# Editing a minibinder against a VapC family toxin

The target is a type II toxin-antitoxin system VapC family toxin from a Candidatus Competibacteraceae bacterium, possibly a single domain of it. All structures and binding outcomes here are predictions, untested by experiment.

Target sequence: MTVLDSSAVLAWLLEEPGHKRVDAVLEKSLISTVNWSEVLQKVHPYQPDLAAFTARFSAIGLHIIPFSIDQAEQAATLYPQTKAAGLSLGDRACLALALTSQSMVLTADRAWRRIDVGVSIGLIQ

Starting design: MTLEEQIEEYMKEFIEQVKKQNGGYSSEDIEIIKLMSSRLFRKEFEVVEKEEKEEKKKKKEKK

Predicted starting complex, target first:
């Protein structure tokens, strides 16, 4: 299984460079509800029915996983290792999901090159 | 009619419906909506085709 952050999903949706790498895993992928909220915030001006939009991705095979208390605690432990690279709370939520699901992450954000937190991290480009 | 042409025709109808219900979109916004919707439609058709092929394969193999 592959965990996607919001940048990877948006790159797929908008056919940005690297989108084919996301396409290859999308049918068997995970995303945190924190990162899903970021996707919805970005697309909402163009997609008024967010529930319908979400259902389409679920039907494709993207599993949208609630951000749990255990994941919040784990994300907090990641802060010292990720703050210098400028990663956000949403990025740490993505990493927490990857750790708890023993999955790799795909991201479009090159800042993730600089972190080593026990997660296999791929860049889409 | 190719698959891409079928998607284009469906998208044309979809965009006309969007314009009727949300008349405040700019031409640039319409292009973004077209891109996103086309991407999703193509992927959804791909997934359905894979599922139909897998169901036929399972029926032939099941005895």
């Amino acid at each position: 299984m592959t965990v996607l952050d919001s940048s990877a999903v948006l790159a797929w949706l908008l056919e940005e460079p690297g989108h084919k790498r996301v396409d290859a895993v999308l049918e068997k992928s995970l995303i945190s509800t924190v990162n899903w909220s970021e996707v919805l915030q970005k697309v909402h001006p163009y997609q008024p029915d967010l529930a319908a939009f979400t259902a389409r991705f679920s039907a494709i095979g993207l599993h949208i996983i609630p951000f749990s208390i255990d994941q919040a605690e784990q994300a907090a432990t990641l802060y010292p290792q990720t703050k210098a690279a400028g990663l956000s709370l949403g990025d740490r939520a993505c990493l927490a999901l990857a750790l708890t699901s023993q999955s790799m992450v795909l991201t479009a954000d090159r800042a993730w090159r600089r972190i080593d937190v026990g997660v296999s991290i791929g860049l889409i480009q | 009619m190719t698959l891409e042409e079928q998607i284009e025709e469906y998208m044309k109808e979809f965009i006309e419906q969007v314009k009727k219900q949300n008349g405040g979109y700019s031409s640039e916004d319409i292009e973004i909506i077209k891109l996103m919707s086309s991407r999703l439609f193509r992927k959804e058709f791909e997934v359905v085709e894979k599922e139909e092929k897998e169901e036929k394969k399972k029926k032939k193999e099941k005895k």

The 63-residue binder meets the target mainly through its second helix. Binder Y25, in a loop, joins D29, I32 and I33 around target Y46, while binder L35, M36 and L40 cover a largely hydrophobic patch that includes target W12, L13, L14, F53 and F57. Binder R39, R42, K43 and K50 form salt bridges along target E15, D23 and E27, and binder E44 pairs with target R56.

## Step 1: V47I/K50R

With V47I/K50R, the predicted association with the target improves. The longer isoleucine keeps valine's contact with target E27 and also reaches target I60, plausibly adding hydrophobic burial. Arginine preserves the salt bridge to E27, although binder R39 loses a backbone hydrogen bond to target W12. Both edits enter the running best.

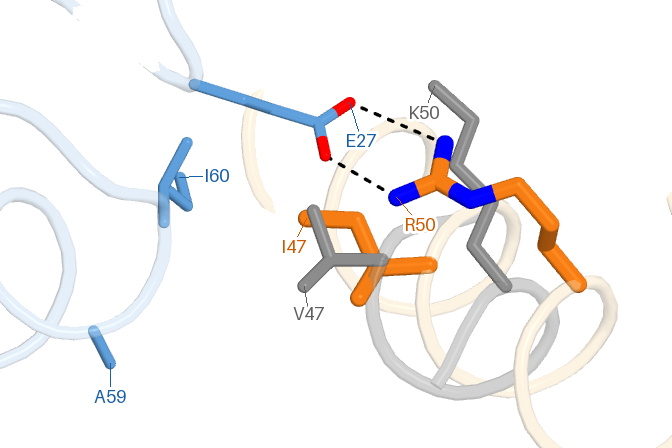
V47I/K50R beside target E27 and I60, with old side chains gray, new ones orange and target residues blue. In every panel, a dashed line is a polar contact in that particular model; the text goes by what most predictions agree on, which may be fewer bonds.

## Step 2: I32L/R39F

What I32L/R39F produces is much weaker predicted binding. Leucine stays against target Y46 and adds L14, but phenylalanine gives up arginine's contact with target L13 and its salt bridges to E15 and D23. Binder M36, L40 and R42 also lose contacts, suggesting a disturbance that spreads along the helix.

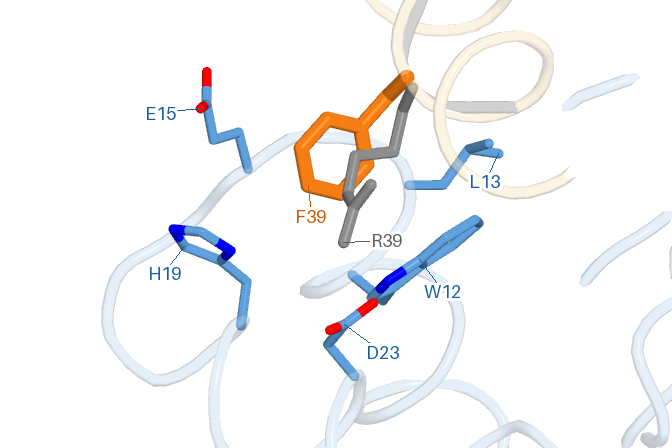
R39F with target W12, L13, E15 and D23.

## Step 3: L40Q/I47N

Modelled binding after L40Q/I47N is sharply reduced, and the binder cannot be placed reliably. Leucine had sat among target W12, L13, F53, R56 and F57, and isoleucine against E27 and I60. Polar amides are probably poor substitutes on these mostly nonpolar surfaces.

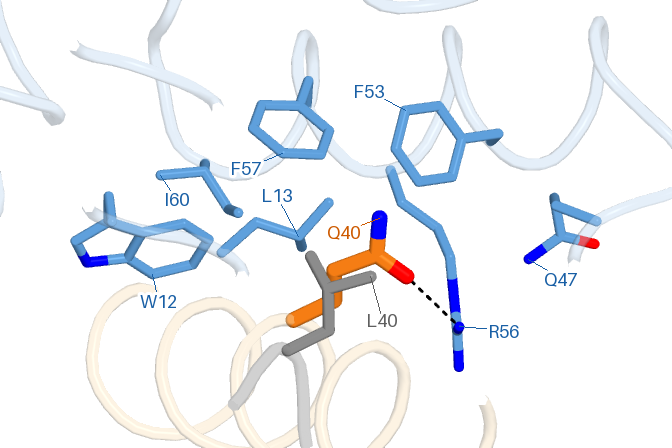
L40Q among target W12, L13, F53 and F57.

## Step 4: F41L/E44T

Given F41L/E44T, the model expects essentially unaltered binding. Binder position 41 only grazes target R56 with either side chain. Threonine loses glutamate's salt bridge to R56 and its contact with target I60, so these appear dispensable here. Neither edit is kept.

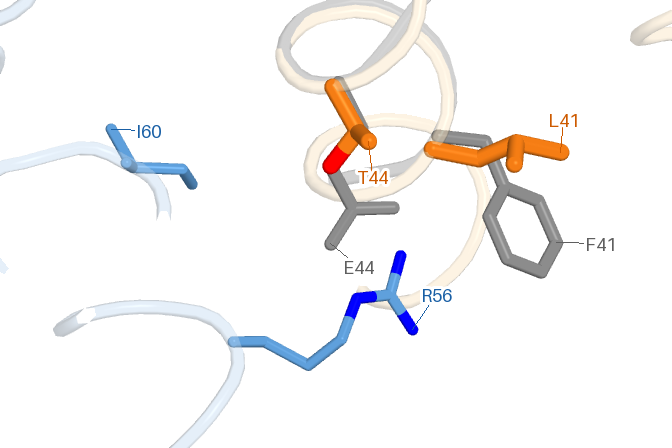
F41L/E44T near target R56 and I60.

## Step 5: Y25W/E44R

With Y25W/E44R, the predicted association deteriorates greatly. Tryptophan rests against target Y46, which tyrosine only brushes in the running best. Arginine abandons target R56 and I60 and merely skims A59. Since losing that salt bridge was tolerated in step 4, repulsion from R56 or the bulkier loop residue is a likelier cause.

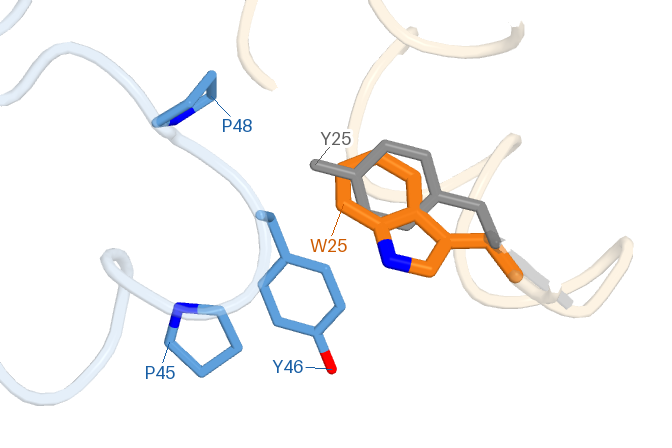
Y25W beside target P45, Y46 and P48.

## Step 6: L40E/K43W

L40E/K43W produces far weaker predicted binding, with no dependable arrangement of the complex. Glutamate brings a charge to the hydrophobic site that leucine filled, and tryptophan cannot reproduce lysine's salt bridges to target D23 and E27. Either could account for the loss.

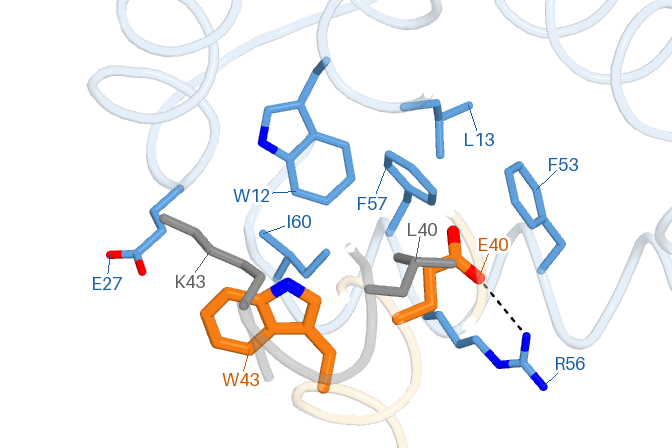
L40E/K43W with target W12, E27, F53 and F57.

## Step 7: R39P/K43L

Computed binding after R39P/K43L is greatly reduced, and the binder's position becomes uncertain. The edits remove side chains that had bridged to target E15, D23 and E27 while lying against W12. Proline, lacking a backbone amide hydrogen, may also distort the helix.

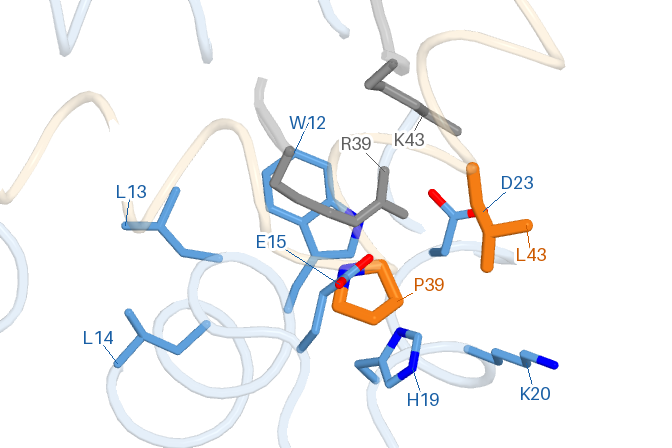
R39P/K43L laid onto the earlier design's pose, near target W12, E15 and D23.

## Step 8: L35Y/I47Y

Given L35Y/I47Y, the model expects much diminished binding and finds no convincing placement. The original aliphatic side chains met target L14 at position 35, and target E27 and I60 at position 47. An aromatic ring may be too large for either site.

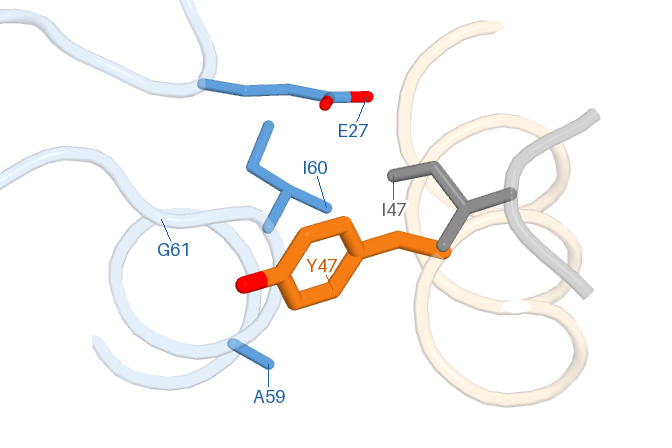
I47Y near target E27, A59 and I60.

## Step 9: R39Y/E44Q

With R39Y/E44Q, the predicted association deteriorates severely and the binder adopts a different pose. Tyrosine makes no lasting contact in place of arginine's network around target W12 and E15. Glutamine leaves target R56 and I60 for Y46 and a hydrogen bond to Q47, new contacts that evidently do not compensate.

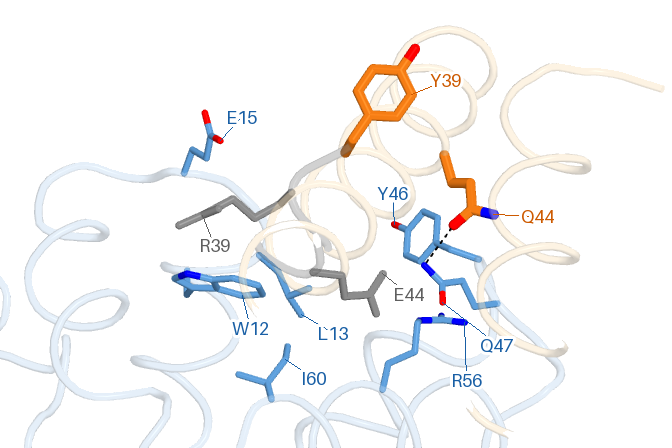
R39Y/E44Q with target W12, E15, Y46, Q47 and R56.

## Step 10: R39Q/R50Q

What R39Q/R50Q produces is roughly unaltered predicted binding. Salt bridges to target E15, D23 and E27 disappear, and position 50 disengages. Q39, however, stays against target W12 and E15 and hydrogen bonds to the W12 backbone, suggesting that a flexible polar residue can serve there without a charge. The running best is unchanged.

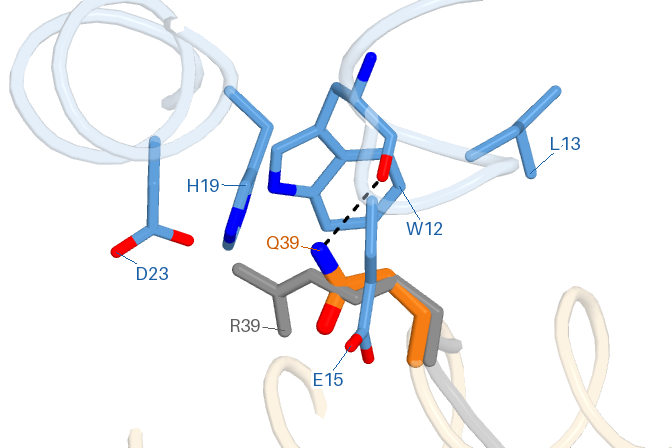
R39Q beside target W12, E15 and D23.

## Step 11: F41L/I47V

Predicted binding after F41L/I47V is much reduced. Position 41 remains marginal, while valine keeps target E27 but falls short of I60. Binder L40 also loses target L13, and binder R42 its bridge to target E15. F41L was tolerated in step 4, so the shorter residue at 47 is the likelier cause, though it is not tested alone.

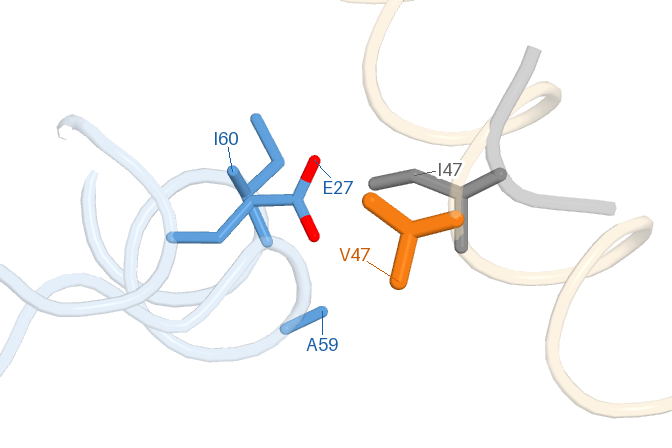
I47V beside target E27 and I60.

## Step 12: M36W/E44H

Given M36W/E44H, the model expects greatly diminished binding. Tryptophan touches the same target residues as methionine, L13, L14, V43 and Y46, but binder L40 loses target L13, perhaps because the larger ring shifts the helix. Histidine trades target R56 and I60 for a glancing approach to A59.

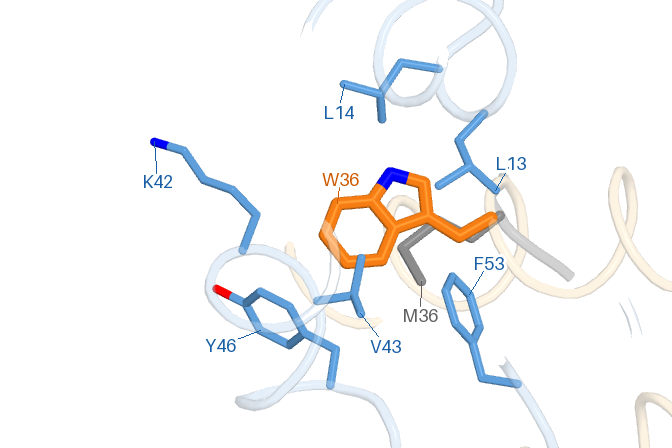
M36W among target L13, L14, V43 and Y46.

## Step 13: L35I/K63Q

With L35I/K63Q, the association is predicted to improve. Isoleucine lies against target L14 just as leucine did, and the binder's terminal residue has no persistent target contact before or after. The contacts do not explain the gain. Both edits join the running best.

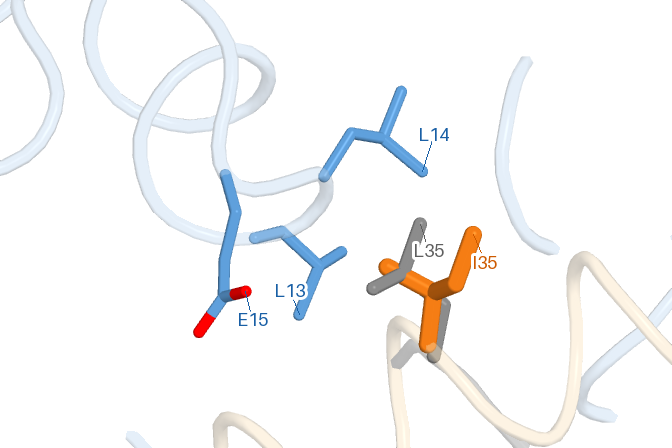
L35I beside target L13, L14 and E15.

## Step 14: I33V/M36Q

I33V/M36Q produces much weaker modelled binding. Valine still meets target Y46. Glutamine keeps target L13 and hydrogen bonds to Q47, but loses methionine's contacts with L14, V43 and Y46. Thinner hydrophobic coverage from the pair may be responsible, and binder K43 also loses its hydrogen bond to the target D23 backbone.

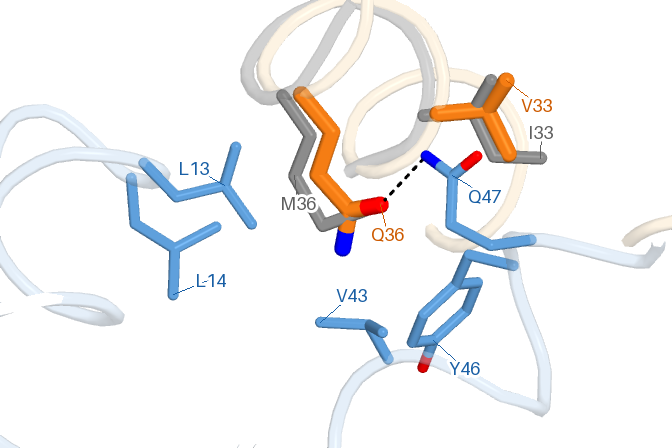
I33V/M36Q with target L13, V43, Y46 and Q47.

## Step 15: R39V/R42Y

Computed binding after R39V/R42Y is sharply reduced, with no trustworthy pose. Both arginines had paired with target E15, and neither replacement offers it a positive charge. Valine also lacks the side-chain hydrogen bonding available to glutamine in step 10.

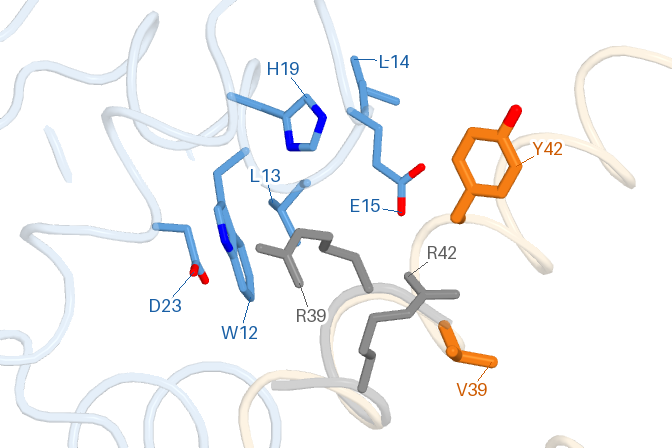
R39V/R42Y near target W12, E15 and D23.

## Step 16: M36Q/R39S

Given M36Q/R39S, the model expects about the same binding. Glutamine again loses target L14 and V43 and bonds to Q47, but this time retains Y46. Serine gives up arginine's salt bridges, yet touches target W12 and L13 and hydrogen bonds to the L13 backbone. The cost of Q36 thus appears to depend on its neighbors. Neither edit is carried forward.

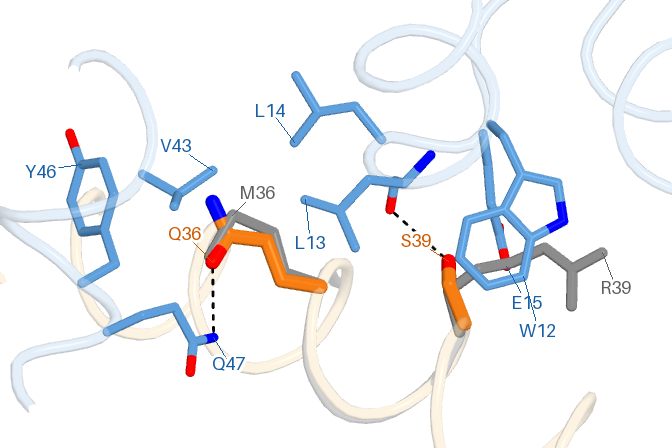
M36Q/R39S with target W12, L13, Y46 and Q47.

## Step 17: R42N/E44R

With R42N/E44R, the predicted association deteriorates greatly. Asparagine loses the bridge to target E15, and R44 again leaves target R56 and I60 to skim A59. Binder R39 gains hydrogen bonds to target W12 and H19, apparently too little to offset this. Both variants carrying E44R fare poorly, consistent with repulsion from R56, though each has a second edit.

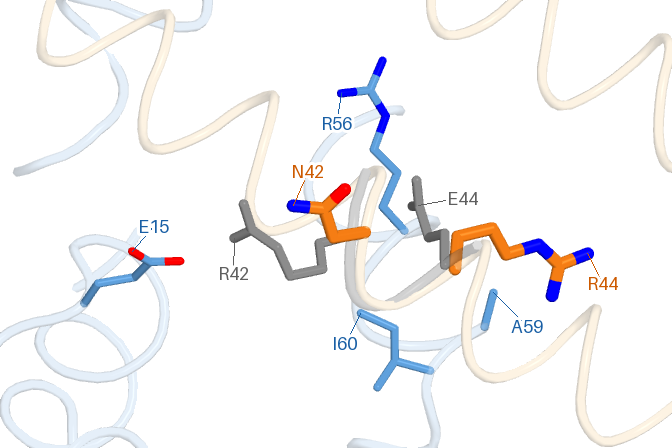
R42N/E44R with target E15, R56 and A59.

## The resulting design

The best design overall comes from step 13 and carries L35I/V47I/K50R/K63Q. It is predicted to bind better than the start, with a confidently modelled interface.

Final design: MTLEEQIEEYMKEFIEQVKKQNGGYSSEDIEIIKIMSSRLFRKEFEIVEREEKEEKKKKKEKQ

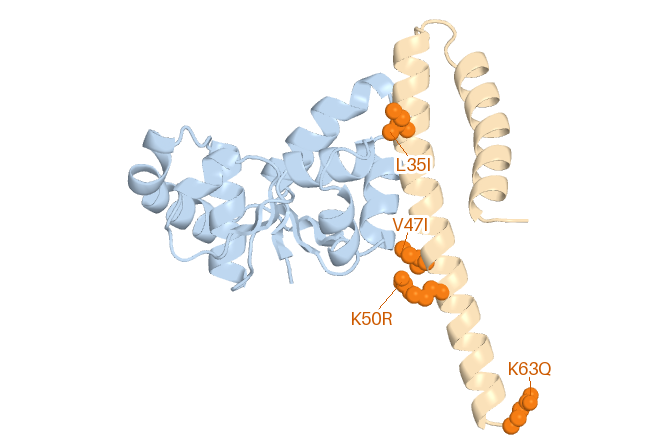
The final complex, with the target pale blue, the binder pale orange and side chains that differ from the start as orange spheres.

## What the target wants from a binder

Because the edits come in pairs, preferences at single positions are inferences. The predictions favor a helix with an aliphatic face: leucine at binder position 40 against target W12, L13, F53 and F57, isoleucine at 47 reaching target I60, and isoleucine at 35 beside target L14. Binder I32, I33 and M36 cover target Y46, with glutamine at 36 tolerated in only one of its two settings.

Along the acidic edge, they favor keeping binder R42 opposite target E15 and binder K43 opposite target D23 and E27. Position 39 accepts arginine, or glutamine or serine bonded to the target backbone. The salt bridges from binder positions 44 and 50 appear expendable.

The predictions disfavor polar or charged residues at binder position 40, aromatic residues, valine or proline at 39, and arginine at 44 near target R56. Bulky rings at 35, 36, 43 and 47, and shorter side chains at 47, likewise appear only in designs expected to bind much more weakly.